# Nanobody substitutions against a bacterial 8-oxo-dGTP diphosphatase

## The starting design

The target was a bacterial 8-oxo-dGTP diphosphatase, and the binder a 118-residue nanobody, numbered sequentially rather than by an antibody scheme. All structures and binding outcomes below were computed, and none was measured experimentally.

Target sequence: MDHHHVAIALISRHGRWLVQQRRAGVPLAGSWEFPGGKVEAGESGATALLREVMEEVGMAVTIDRALPPLTHDYADRRVTLHPFVCTATDAPVACEGQLLRWVTAEELANLEIPAANRALLSHLQAGEGAR

Starting nanobody: QVQLQESGGGLVQAGGSLRLSCAASGSISNAVLLGWYRQAPGKEREFVAAIYSDGRIKYADSVKGRFTISRDNAKNTVYLQMNSLKPEDTAVYYCAVISVEGKPQIYWGQGTQVTVSS

Modelled complex:
């Protein structure tokens, strides 16, 4: 069973969180997710987060703190999410052709999101991502 | 800690070229990311170009085909060749590095001004 570690960025501005929707023609098209990606060999979760956020949305974020990891088992793999609360003043850019939105926690709860990310919603709704 | 110093900015007419340099105080051979960003007056800082540790290169759509990012590991220097410059390219250009060593943060240079006159 493969075990993937994925860093994700909780980037907030004016009470809203940055999310992206995978474009048509790619796997999982239509799902919404936080910016982020796999942690590579020899790379810390924080370093992977900085790299992936720059790659996907072109933002240079400051990491404010890490939240507790969340693990989810899919049929073919285990995924551990490593969430980081971030701030930035950069304009986001859809570097991979994805749609970008700034959403409230309530709006996010009504979007189609992956199962692993659903577990994170309870933390955001409880205010753990705020500060 | 990595210190970065940009150079090569200046005033140039539209259609002209400039080459920016970013000298690092330490090795860039193992950098996770080497990149260029820019900030125009009254605007948010924006991505321009980056080289990743796996050799992939990305450009913002607004500069594709006109700008080329490159590196010289022996000189610990990253470059941005800017051709076919437009007034819209006027900004302070910043070098950025993510290192595998040190604190997980983005290291920035002080910036170099590029001004493109029409």
């Amino acid at each position: 069973m493969d075990h993937h570690h994925v860093a994700i960025a909780l980037i907030s501005r004016h009470g809203r969180w940055l999310v992206q929707q995978r474009r048509a023609g790619v796997p999982l098209a239509g799902s919404w997710e936080f910016p982020g990606g796999k942690v590579e060999a020899g790379e810390s979760g924080a370093t992977a987060l900085l790299r992936e956020v720059m790659e996907e949305v072109g933002m240079a974020v400051t990491i404010d703190r890490a939240l507790p990891p969340l693990t989810h088992d899919y049929a073919d793999r285990r995924v551990t999410l490593h969430p980081f609360v971030c701030t930035a003043t950069d304009a986001p850019v859809a570097c991979e052709g994805q749609l970008l939105r700034w959403v409230t926690a309530e709006e996010l709860a009504n979007l189609e999101i992956p199962a692993a990310n659903r577990a994170l919603l309870s933390h955001l709704q409880a205010g753990e991502g705020a500060r | 800690q990595v210190q970065l110093q940009e150079s090569g900015g200046g005033l140039v007419q539209a259609g002209g070229s400039l080459r920016l340099s970013c000298a690092a105080s330490g090795s860039i051979s193992n950098a996770v990311l080497l990149g260029w960003y820019r900030q125009a007056p009254g605007k948010e800082r924006e991505f321009v170009a980056a080289i990743y540790s796996d050799g992939r290169i990305k450009y913002a759509d607004s500069v594709k085909g006109r700008f080329t990012i490159s590196r010289d590991n022996a000189k610990n220097t990253v470059y941005l060749q800017m051709n076919s410059l437009k007034p819209e390219d006027t900004a302070v250009y910043y070098c950025a590095v993510i290192s595998v060593e040190g604190k997980p943060q983005i290291y920035w240079g002080q910036g170099t001004q590029v001004t493109v006159s029409s």

The nanobody lay across a target helix and the adjoining loops. Its CDR1 and CDR3 covered target A46, T47, L50, R51 and M54, while CDR2 faced target R51, E55 and E96. Framework residues Y37, F47 and W108 met target M54, G58 and A60, respectively, and binder E44 and R45 formed salt bridges with target R13 and D90. Each design was built on, and compared with, the best so far, termed the incumbent.

## CDR2 and its neighbors

The first design carried Y52N in CDR2, where the tyrosine had rested against target R51 and E55. It came out ahead in the prediction and became the incumbent. N52 donated a hydrogen bond to E55, and binder L33 now reached R51, although the E44 and R56 salt bridges disappeared. The amide may have suited the carboxylate better than the tyrosine had in this setting.

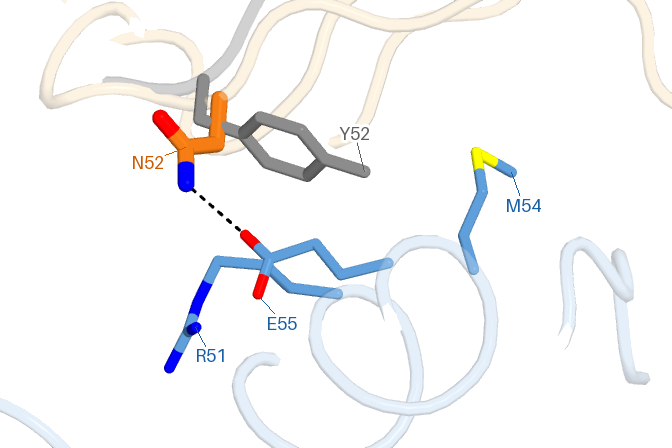
Y52N beside target R51, M54 and E55, with the old side chain gray, the new one orange and target residues blue. Here and below, any dashes link polar atoms that lie close in one sampled model; the text counts only contacts that most of the models share.

K58N in CDR2 was combined with Q105A in CDR3. The lysine had formed a salt bridge with target E96, whereas the glutamine had only grazed target L50. A large predicted loss followed, and the complex could not be modelled reliably. Removing the charge pair was a plausible cause, but neither substitution was tested alone.

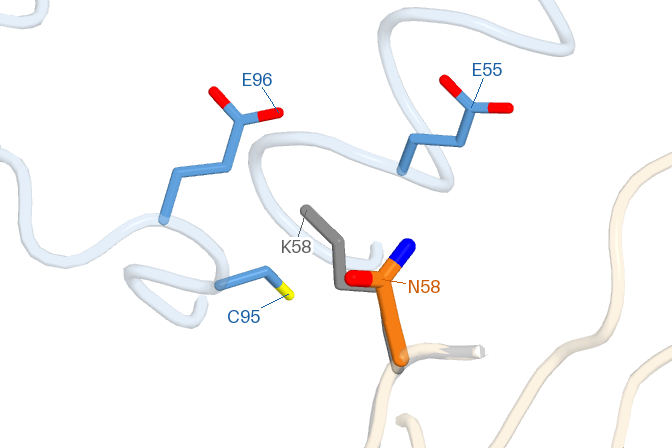
K58N with target E55, C95 and E96.

The next design paired N52Y, at the residue hydrogen-bonded to target E55, with S99T, at a CDR3 serine on the margin of target T47. It was far inferior by the score, and its placement was uncertain. Only S99T distinguished it from the starting design, so the branched threonine may have added to the cost of undoing Y52N.

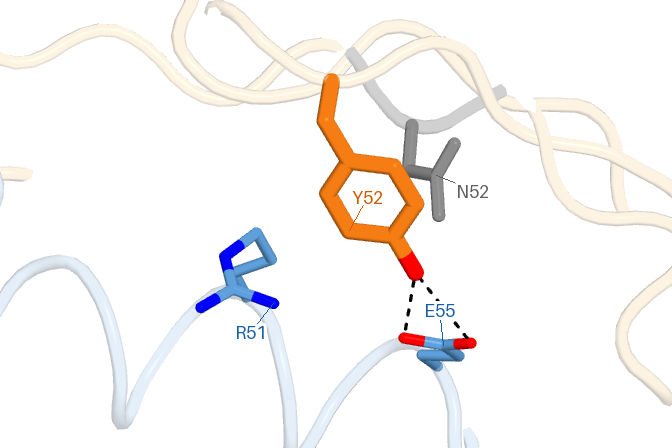
N52Y with target R51 and E55.

## CDR3 and CDR1 along the helix

P104F replaced the CDR3 proline that sat against target A46. This substitution alone was expected to reduce affinity sharply. No dependable binding mode emerged, suggesting that the loop needed proline's backbone restraint or lacked room for a larger side chain.

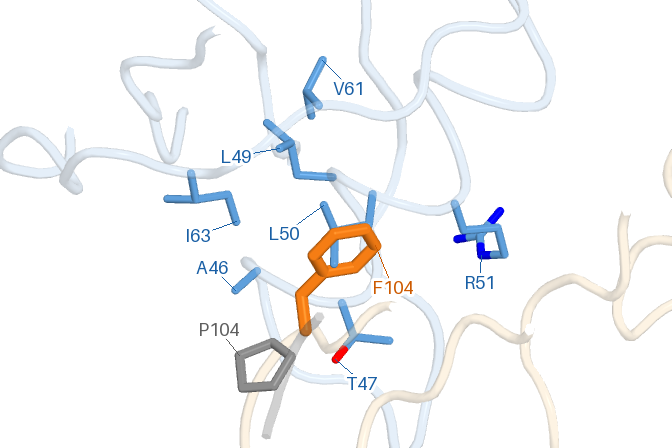
P104F, overlaid on the earlier design's pose, with target A46, T47, L50 and nearby residues.

P104Y, at the same contact with target A46, was tried with L33A in CDR1, whose leucine had touched target R51, M54 and E55. The design fell far behind in the prediction, with no trustworthy orientation. Given the phenylalanine result, replacing the proline could have sufficed, leaving the effect of L33A unknown.

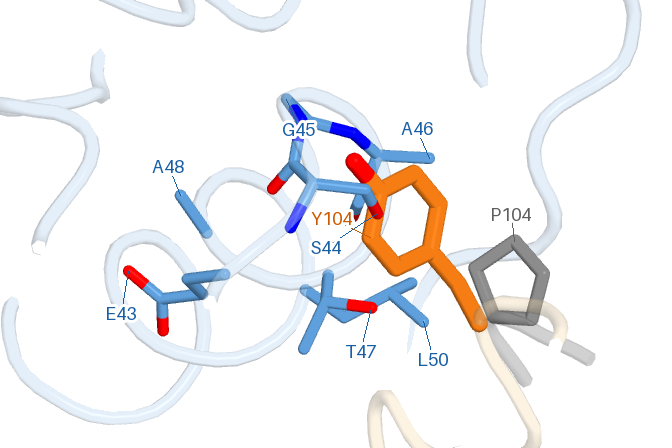
P104Y, overlaid on the earlier design's pose, with target A46, T47, L50 and neighbors from E43 to A48.

I98L and P104I altered CDR3 where it met target L50 and R51, and target A46, respectively. The predicted loss was again large and the pose unresolved. Although I98L may have contributed, aliphatic and aromatic replacements had now fared alike, pointing to a need for proline itself.

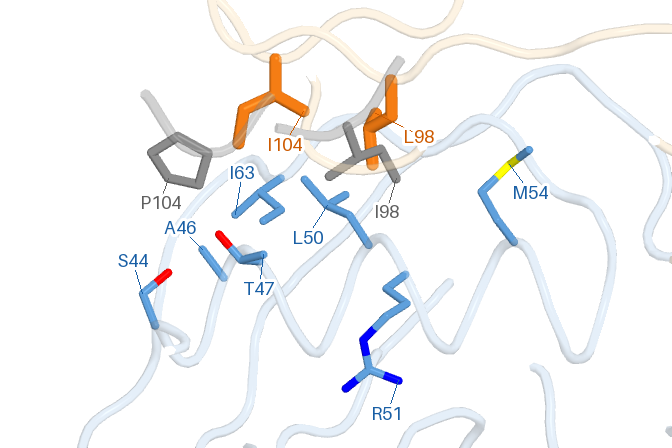
I98L and P104I with target A46, T47, L50, R51, M54 and nearby residues.

L33G was then combined with I106V in CDR3. The leucine had contacted target R51, M54 and E55, and the isoleucine target M54 and A60. The pair was expected to enhance affinity greatly, and both substitutions were carried forward. G33 only brushed M54, while V106 kept A60. Binder Y37 and R45 gained contact with target D90 and E44 regained target R13, although K58 lost its bridge to target E96. Less bulk may have let the framework seat better, but the credit could not be divided.

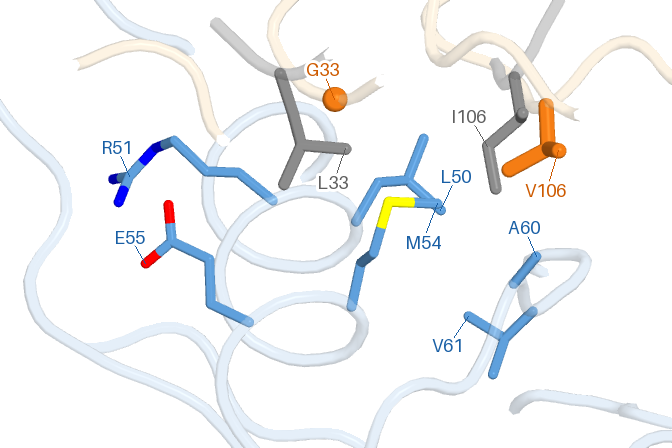
I106V and L33G with target L50, R51, M54, E55, A60 and V61.

G33Y, at the glycine skimming target M54, was accompanied by E101P, at a CDR3 position without a stable target contact. This design was inferior by the score. Y33 lay against M54 and E55, P101 stayed clear of the target, and the nanobody shifted, with its Y37 losing target A60 and D90. The ring probably displaced the binder, though the proline might also have reshaped CDR3.

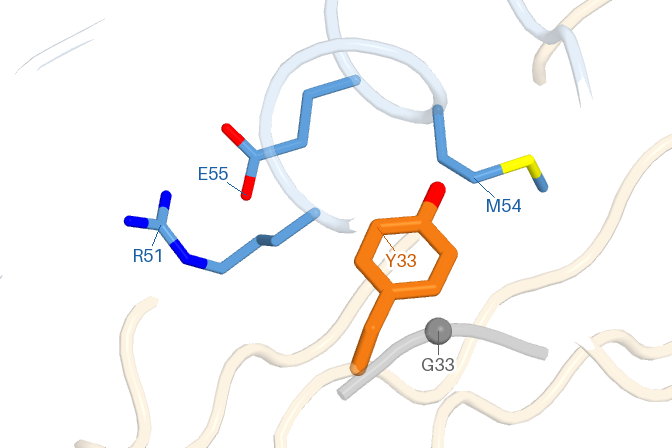
G33Y with target R51, M54 and E55.

## CDR2 around target E55

N52F and R56N were introduced together. N52 had hydrogen-bonded to target E55, while R56 no longer had a consistent partner. The result was a predicted gain, and this design became the incumbent. F52 covered target M54 and E55, N56 took over the hydrogen bond, and binder K58 recovered its bridge to target E96, though binder D54 now lay near the like-charged E55. Nonpolar cover and hydrogen bonding seemed usefully shared between the two positions. The ring may also have fitted more easily than the original tyrosine because L33 was gone.

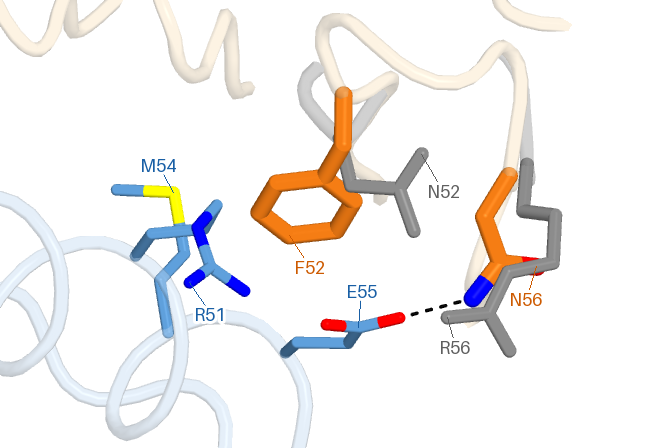
N52F and R56N with target R51, M54 and E55.

N56H exchanged the new hydrogen-bond donor to target E55. The prediction was essentially unchanged, and N56 was retained. Histidine preserved the bond and leaned against E55, while binder K58 lost its contact there. Either donor apparently served.

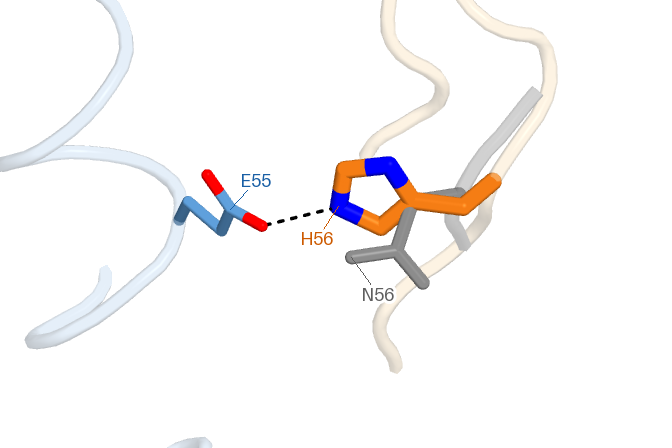
N56H with target E55.

F52S and N56A replaced the ring over target M54 and E55 and the amide bonded to E55. The design came out far behind in the prediction. S52 hydrogen-bonded to E55 but did not reach M54, and A56 made no lasting contact. With positions 33, 52 and 56 all small, this stretch of helix was probably left too exposed.

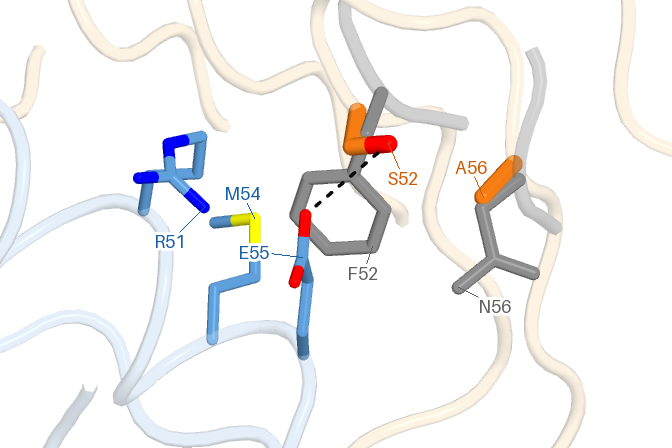
F52S and N56A with target R51, M54 and E55.

## The rim near target T47

V32E changed the CDR1 valine that rested on target T47. Predicted affinity stayed about level, and the incumbent stood. E32 kept that contact and formed a salt bridge with target R51, but also approached target E43, so attraction and repulsion may have cancelled.

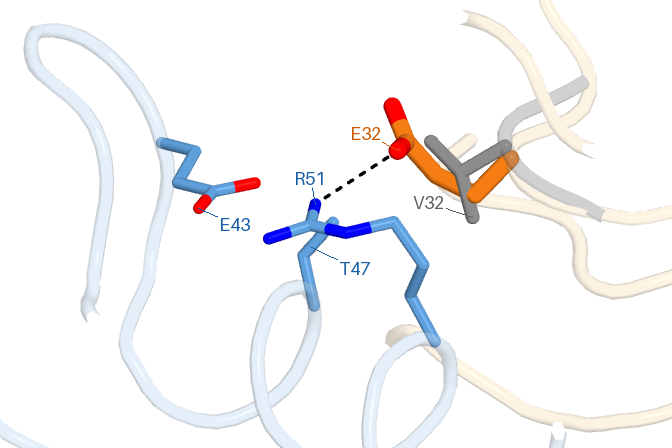
V32E with target E43, T47 and R51.

In CDR3, V100L was paired with Q105E; the valine had contacted target T47, and the glutamine had scarcely reached target L50. The score hardly moved, and neither was adopted. Both new side chains met those partners only lightly, consistent with tolerant positions at the edge of the interface.

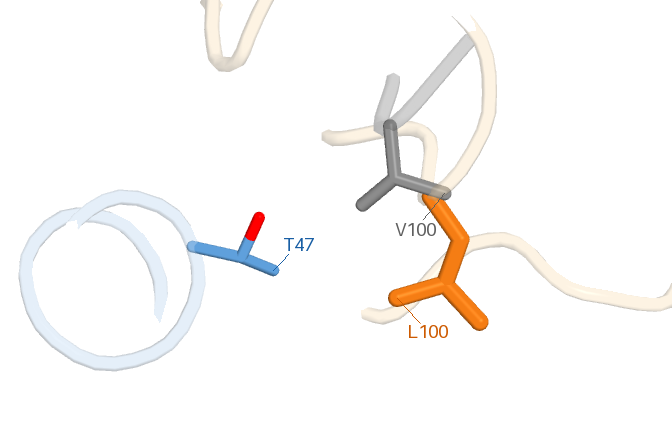
V100L with target T47.

## Binder positions 58 and 98

K58R was combined with I98M. The lysine had touched target E55 and bridged to target E96, and the isoleucine had rested on target L50 and M54. The predicted loss was large. R58 formed salt bridges with both glutamates and M98 additionally reached target R51, while binder V100 lost target T47. The mostly richer contacts did not explain the outcome.

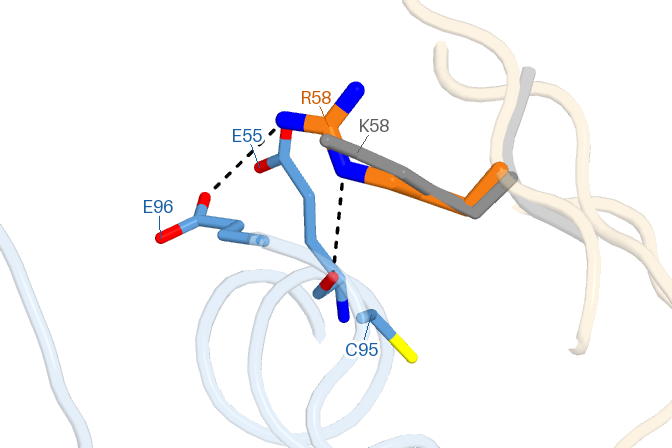
K58R with target E55, C95 and E96, in the design containing I98M.

K58R was also paired with I98L, replacing the same lysine at target E55 and E96 and isoleucine at target L50 and M54. This design was inferior by the score, though less severely. R58 again bridged both glutamates, but L98 traded M54 for target R51, and binder Y37 and A50 also lost M54. Poorer burial of that methionine may have mattered. Leucine thus fared better than methionine at position 98, while the effect of arginine was never isolated.

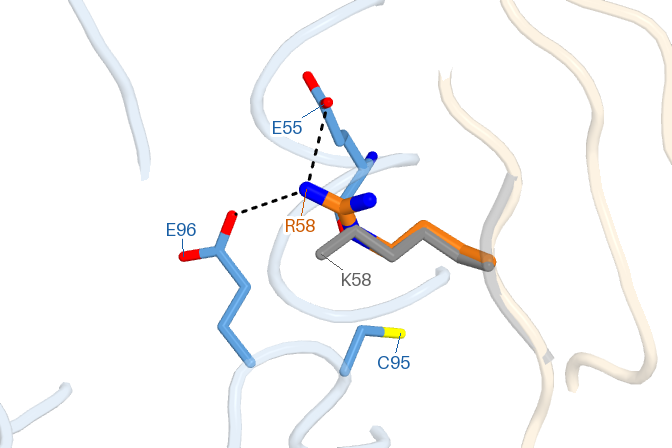
K58R with target E55, C95 and E96, in the design containing I98L.

## The complete interface

The best design overall carried L33G, Y52F, R56N and I106V. It was far superior to the starting design by the score, and its interface was predicted with confidence.

Final nanobody: QVQLQESGGGLVQAGGSLRLSCAASGSISNAVGLGWYRQAPGKEREFVAAIFSDGNIKYADSVKGRFTISRDNAKNTVYLQMNSLKPEDTAVYYCAVISVEGKPQVYWGQGTQVTVSS

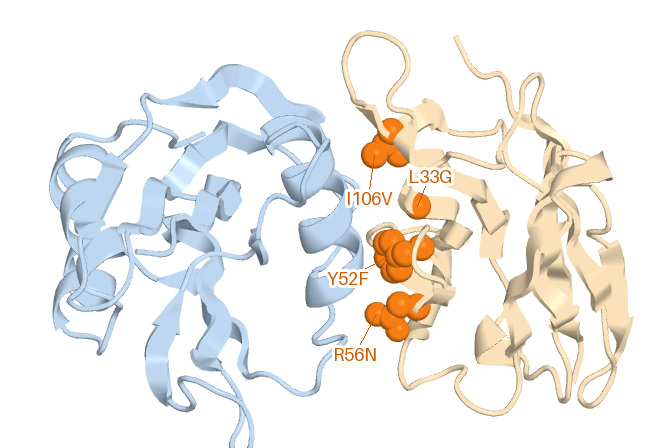
The final complex, with the target pale blue, the binder pale orange and side chains differing from the start as orange spheres.

The predictions favored nonpolar cover of target L50, M54 and A60, supplied by binder Y37, A50, F52, I98, V106 and W108, with P104 against target A46. Around this core, they favored a donor such as asparagine or histidine at binder position 56 for target E55, and lysine at 58 for target E96. Framework E44, R45 and F47 held target R13, D90 and G58 throughout most of the series but were never varied. Glycine at binder position 33 and valine at 106 were favored as a pair, while positions 32, 100 and 105 showed some tolerance. The predictions argued against replacing P104 and against shrinking F52 and N56 together. Less directly, they disfavored bulk at 33 and changes to K58 or I98, even when these added salt bridges.